Variants of a minibinder against NrdH-redoxin

The target was bacterial NrdH-redoxin: MSEGSIVLYTSRPCGQCDKVRELLDSWEVVYEERMLSEDPGYLKTLQEAGIYGTPVTFIGDDRVLGVQENKLKKKVGA

The starting binder was an 87-residue minibinder: GLEKEYRKVAEEALKVAEKYEKELPKSGDFADIYDDVKDVLDAKEVTKKALRELMSNIASMENYDHGPDEKAMKKFIKELLDILKNN

The two are predicted to dock like this:
């Protein structure tokens, strides 16, 4: 069972980002976190995808906006 | 049976999505929710569990930043939740 790369985009302050982080950690999912404040290219990437909010979790070519727990769990294979 | 009742709820949700298609872009946040509603209807059987999961996911989006379309998205989400909470 193979999963695509998992990348979580976050900002600060962001309670929903904390929640997604907790979910991914609890499912023992390996992911890369990209905080928008750390690289202006991160924000550019989201804007080019038409995404204006955080958190957003990319799973390969798929994405999950916000804290859609059931959808996220299914897409990460948990 | 109950499947027909659940399917009718999902069909009403799709009608709301079709209503908002005129003013929301078919990419991004709206398209994701639109596709989720269609996926429930496209299943062999519409279940209460599928409707509750859809409702839970949509409710989590109520306070998400939808960018320039935030007002329309909030109205869309509220209408969907009204339908899904009454199933």
């Amino acid at each position: 069972m193979s999963e695509g790369s998992i990348v979580l985009y976050t900002s600060r302050p962001c309670g929903q980002c904390d929640k997604v982080r907790e979910l991914l950690d609890s499912w023992e999912v390996v992911y890369e976190e990209r905080m928008l404040s750390e690289d202006p290219g991160y924000l550019k990437t989201l804007q080019e995808a038409g995404i204006y909010g955080t958190p957003v979790t990319f799973i390969g070519d798929d994405r999950v906006l916000g804290v859609q727990e059931n959808k996220l769990k299914k897409k990460v294979g948990a | 049976g109950l499947e027909k009742e659940y399917r009718k709820v999902a069909e009403e949700a799709l009608k709301v999505a079709e209503k908002y298609e005129k003013e929301l872009p078919k990419s991004g946040d709206f398209a994701d929710i639109y596709d989720d509603v269609k996926d429930v209807l496209d299943a062999k059987e519409v279940t209460k569990k599928a409707l509750r999961e859809l409702m839970s996911n949509i409710a989590s989006m109520e306070n998400y930043d939808h960018g320039p379309d935030e007002k329309a998205m909030k109205k869309f989400i509220k209408e969907l939740l009204d339908i899904l909470k009454n199933n």

All structures and effects described here were computed, and none was confirmed by experiment.

In round 1, the binder changes D29→M and D32→E were together predicted to weaken binding relative to the start. In the binder's second helix, D29 had rested against target L65 and D32 had formed a salt bridge with target R63. The variant could not be placed reliably on the target, so its contacts offered no explanation, and neither change could be blamed alone.

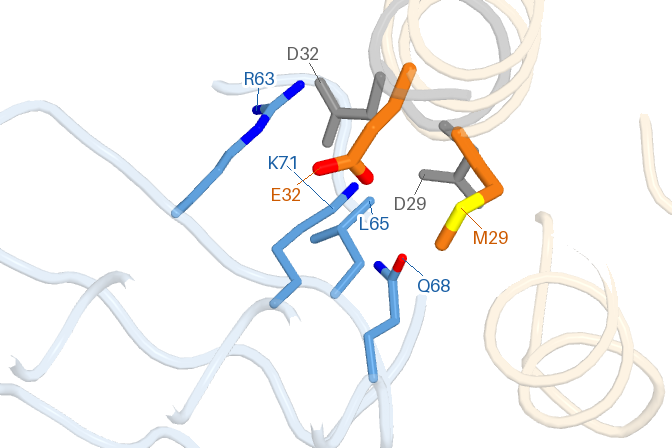
D29→M and D32→E near target R63, L65, Q68 and K71, with old side chains in gray, new ones in orange and target residues in blue. These views use one predicted model apiece and draw its polar contacts as dashes; only those that persist from model to model count as bonds in the text.

Round 2 evaluated D36→L, and this binder was predicted to bind far more weakly than the running best, still the starting design. D36, also in the second helix, had lain against target K71 and formed a salt bridge with it. Leucine cannot pair with a charge, a plausible cause, although the variant's position on the target was uncertain.

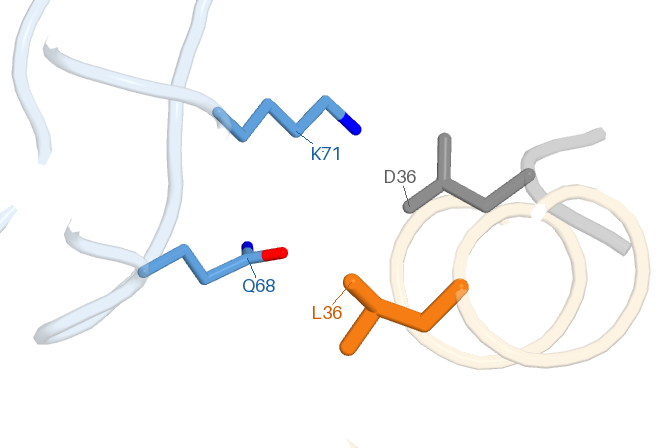
D36→L near target Q68 and K71.

According to the prediction in round 3, N57→D made the binder much better at holding the target. N57, in the third helix, had only leaned on target Q68. D57 touched target Q68 and N70, hydrogen bonded to N70, and also bonded to the backbone of E69, N70 and K71. These residues begin a target helix, where exposed backbone NH groups and a partial positive charge probably suited the carboxylate. This design became the running best.

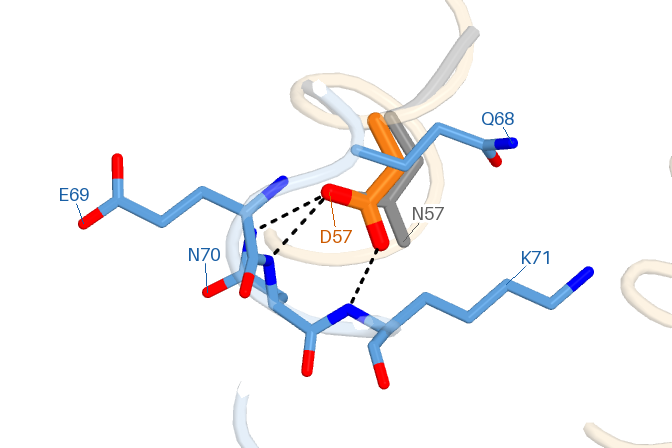
N57→D beside target Q68, E69, N70 and K71.

Round 4 combined D57→Q and D65→H: a far worse binder in the prediction. Binder D57 had capped the target helix, while D65, in a binder loop, had touched target Y52 and shared a backbone hydrogen bond with target G53. No dependable pose emerged. A longer, neutral glutamine would probably cap the helix poorly, but the two changes were not separated.

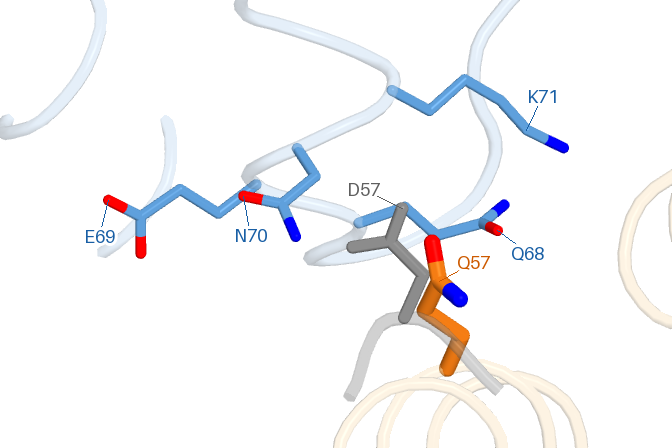
D57→Q beside target Q68, E69, N70 and K71.

In round 5, S60→N lowered predicted binding. S60, in the binder's third helix, had hydrogen bonded to the backbone of target V67. Asparagine kept that bond and added contact with V67, so the contacts did not explain the loss. Serine was retained.

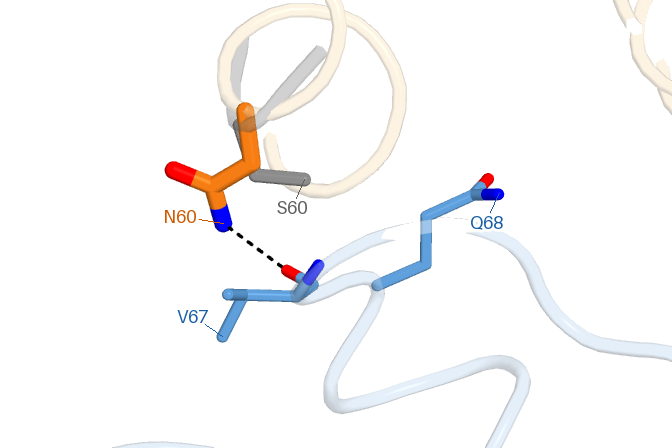
S60→N with target V67 and Q68.

In round 6, D29→A and D69→Y were together predicted to strengthen binding. Binder A29 only grazed target L65, where aspartate had packed. In the binder loop, D69 had lacked a steady partner, whereas Y69 lay against target Y52; binder D65 lost its backbone bond to target G53. Removing a charge beside a leucine or adding an aromatic contact could each have helped. Both changes joined D57 in the running best.

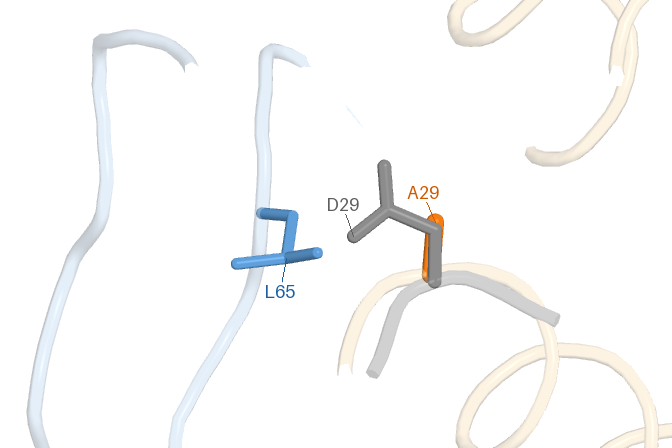
D29→A next to target L65.

Round 7 evaluated D36→L on this new background, and the binder was expected to bind much more weakly than the running best. Leucine still touched target K71 but could not keep the salt bridge. Binder D32 picked up a bridge to K71, and the backbone of binder E53 bonded to target N70, yet these apparently could not replace the charge at position 36.

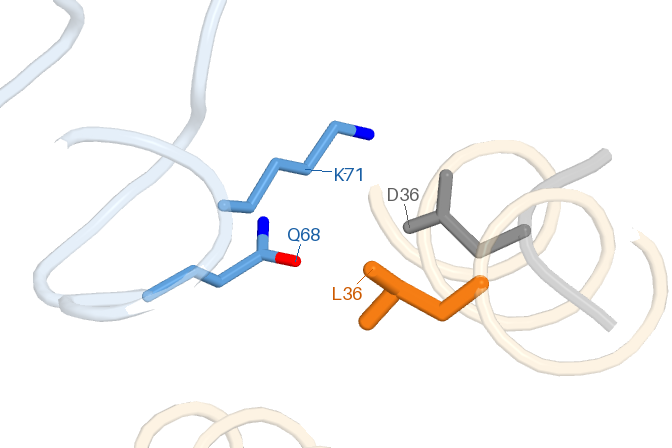
D36→L with target Q68 and K71.

According to the prediction in round 8, D65→N left the binder about as good at holding the target. D65 by then only brushed target Y52 and G53. Asparagine settled against both and hydrogen bonded to the Y52 backbone, but the added contacts brought no evident benefit, and the change was not kept.

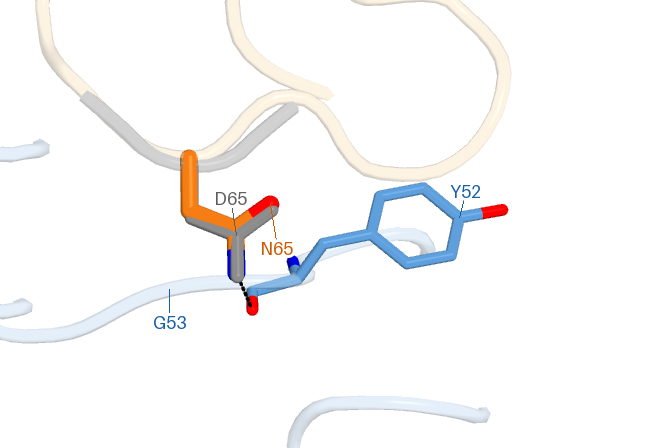
D65→N beside target Y52 and G53.

Round 9 tried Y64→I: a much worse binder, as modelled. Binder Y64, a loop residue, had lain across target G53, T54, P55, L65 and G66, hydrogen bonding to the backbone of G53 and P55. Isoleucine lost those bonds and the contacts with T54 and P55, although binder S60 gained contacts with target V67 and Q68. A short, branched side chain probably covered this backbone-rich surface less well than a flat ring.

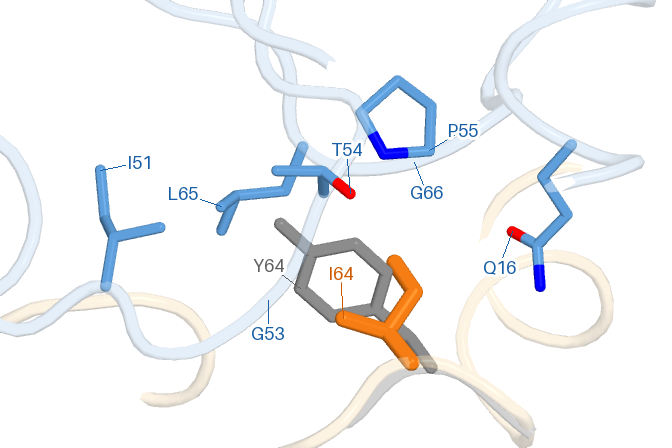
Y64→I among target G53, T54, P55, L65 and G66.

In round 10, Y64→L lowered computed binding. Leucine touched only target G53 and L65 and made none of tyrosine's hydrogen bonds, again suggesting that hydrophobicity alone was insufficient. The contacts did not show why it cost less than isoleucine.

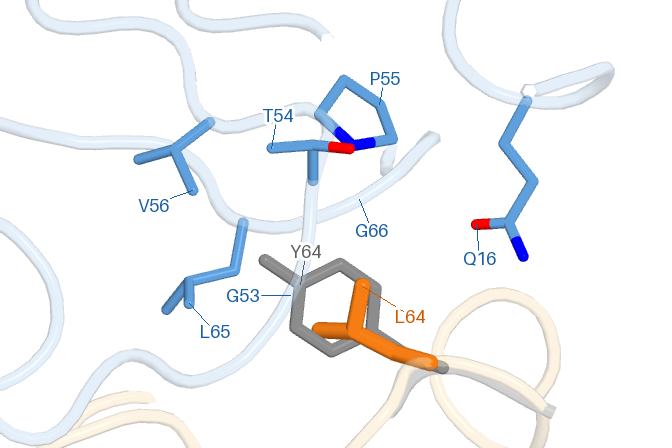
Y64→L among target G53, T54, P55, L65 and G66.

In round 11, D36→N was predicted to weaken binding greatly. Asparagine stayed against target K71 and hydrogen bonded to it and to target Q68, while binder D32 gained a salt bridge with K71. Because asparagine is nearly the same shape as aspartate, the result pointed to the negative charge at position 36 as the feature that mattered.

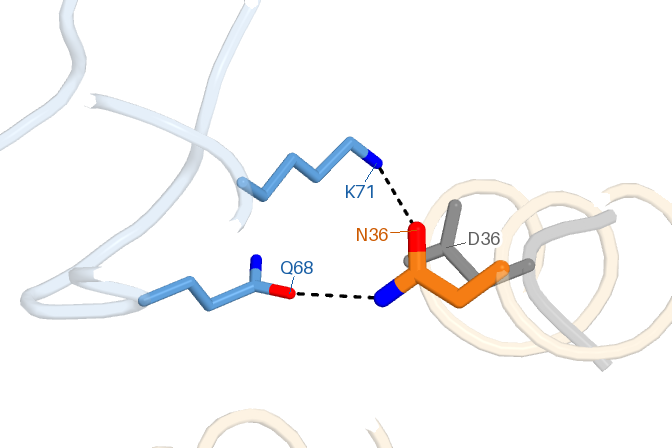
D36→N near target Q68 and K71.

Round 12 evaluated D57→Y, giving a binder predicted to bind far more weakly than the running best. Tyrosine touched and hydrogen bonded to target Q68 but lost the bonds to the start of the target helix. Binder D36 and E53 no longer packed against target K71 and N70, respectively, and binder S60 lost its bond to target V67. New bonds from the backbones of binder S60 and D65 to target Q16 and G53 suggested that the binder had shifted without its anchor.

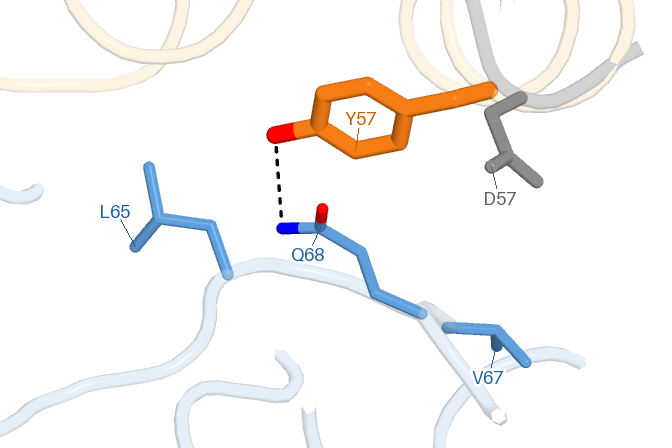
D57→Y near target L65, V67 and Q68, with the old binder laid onto the new pose.

According to the prediction in round 13, D32→L made the binder worse at holding the target. The salt bridge with target R63 gave way to contact with nearby target L65. On this strand of the target, the charge pair seemed worth more than the added hydrophobic contact.

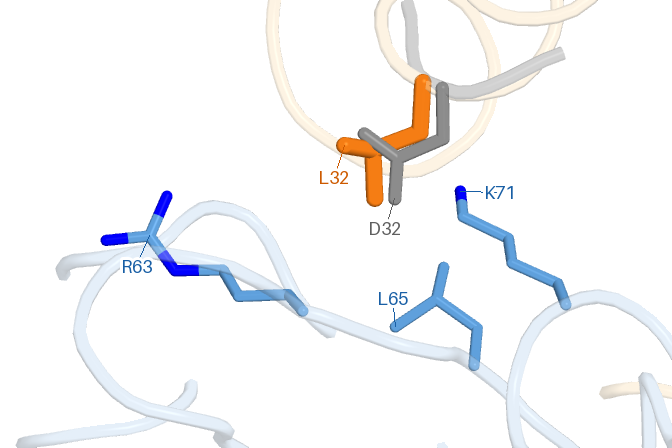
D32→L with target R63, L65 and K71.

Round 14 tried Y64→F: essentially no change in predicted binding. Phenylalanine still covered target G53, T54, L65 and G66, while losing contact with P55 and the hydrogen bonds to the target backbone. Set beside isoleucine and leucine, this suggested that the aromatic ring mattered more than the hydroxyl. The running best kept tyrosine.

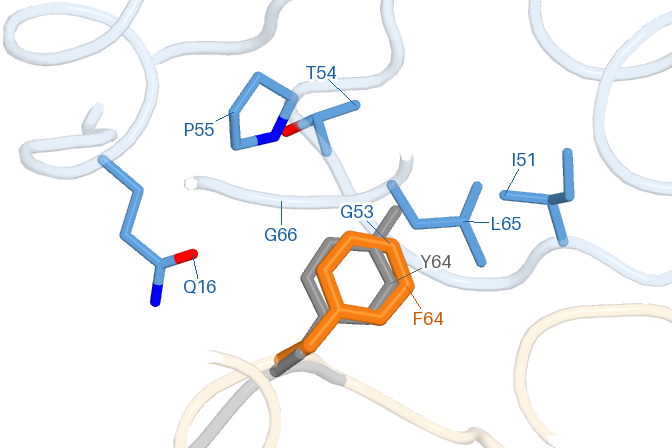
Y64→F among target G53, T54, P55, L65 and G66.

In round 15, G28→L with D36→S lowered modelled binding. G28, in the binder's second helix, had scarcely reached target G50, R63 and L65, whereas leucine pressed against target I51 and R63. Serine replaced the salt bridge to target K71 with a hydrogen bond, and binder Y64 lost its bond and contact with target P55. The missing charge fitted the earlier results at position 36, but leucine's share remained unknown.

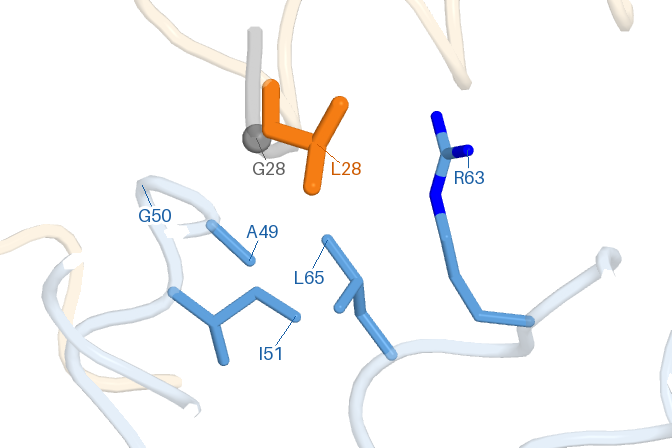
G28→L near target G50, I51, R63 and L65.

In round 16, D57→S was predicted to weaken binding sharply. Serine hydrogen bonded only to target Q68, leaving the target helix uncapped. As with tyrosine, binder D36, E53 and S60 lost contacts with target K71, N70 and V67, respectively. Similar losses from a small and a large side chain implicated the missing aspartate more than crowding.

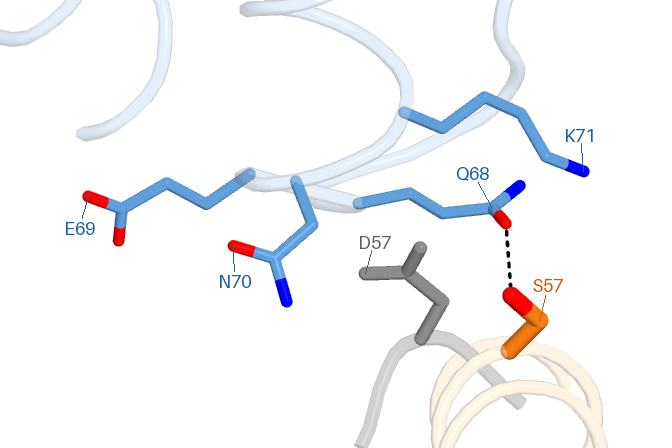
D57→S beside target Q68, E69, N70 and K71.

Round 17 evaluated E53→K with D57→T, and this binder was expected to bind far more weakly than the running best. E53, in the third helix, had touched target N70 and formed a salt bridge with target K74. Lysine only skimmed N70, and threonine hardly reached target Q68. Binder D36 and S60 again lost contacts. Loss of the helix cap could have been enough, though a positive charge near K74 may have contributed.

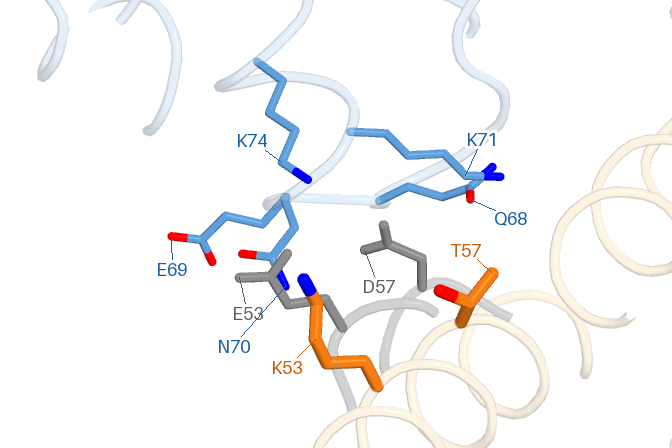
E53→K and D57→T with target Q68, N70, K71 and K74.

According to the prediction in round 18, G28→Y with P68→I made the binder worse at holding the target. Unlike glycine, Y28 sat against target G50, I51, R63 and L65 and shared a backbone hydrogen bond with G50. However, I68 in the binder loop largely lost proline's contact with target Y52, and binder D32 switched its salt bridge from target R63 to K71. Either change could have been responsible.

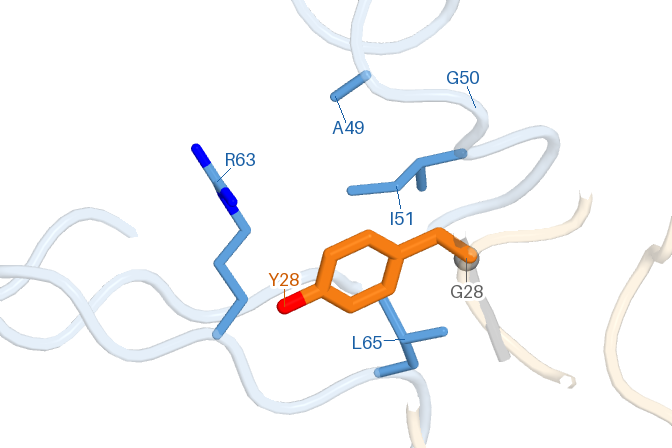
G28→Y near target G50, I51, R63 and L65.

In round 19, G28→A raised predicted binding. Where glycine had made only glancing contact, alanine rested on target G50 and formed a backbone-to-backbone hydrogen bond with it. A methyl group may have fitted this edge without disturbing its neighbors, and alanine generally favors a helix more than glycine does. The change was kept.

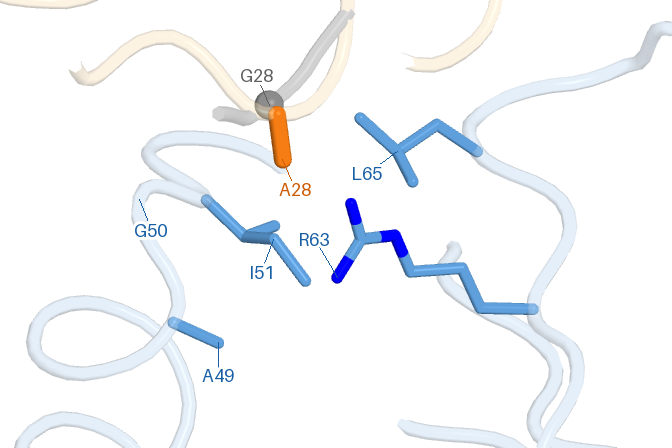
G28→A near target G50, I51, R63 and L65.

The best design overall carried G28→A, D29→A, N57→D and D69→Y. It had a confidently modelled interface and was predicted to bind far better than the start. Its sequence was: GLEKEYRKVAEEALKVAEKYEKELPKSAAFADIYDDVKDVLDAKEVTKKALRELMSDIASMENYDHGPYEKAMKKFIKELLDILKNN

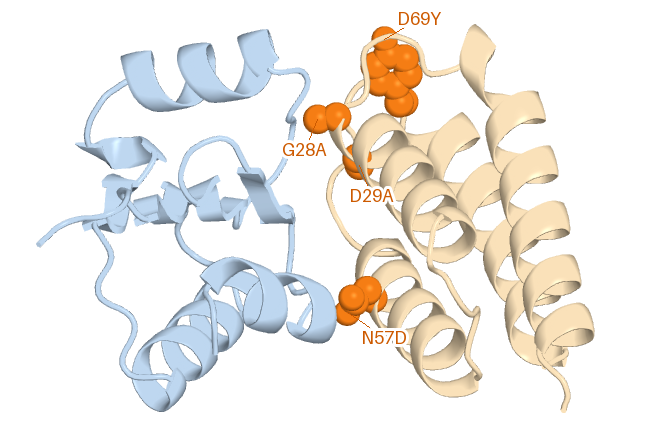
The final complex, with the target in pale blue, the binder in pale orange and side chains that differ from the start as orange spheres.

Against this target, the predictions favored a binder built around positions 57, 36 and 64. Position 57 needed aspartate to cap the target helix at E69, N70 and K71, and position 36 needed a negatively charged aspartate facing target K71. Position 64 needed an aromatic ring, either tyrosine or phenylalanine, over target G53, T54, L65 and G66.

Around that core, the predictions favored binder D32 opposite target R63, S60 at the backbone of target V67, and a small alanine at 28 against target G50. Binder A29 and Y69, near target L65 and Y52, were supported only as a pair. The changes to avoid were neutral replacements at 36 or 57, even the similarly shaped asparagine, along with aliphatic side chains at 64, leucine at 32 and asparagine at 60. Bulky residues at 28 appeared only in paired changes predicted to weaken binding, so their own effect remained open.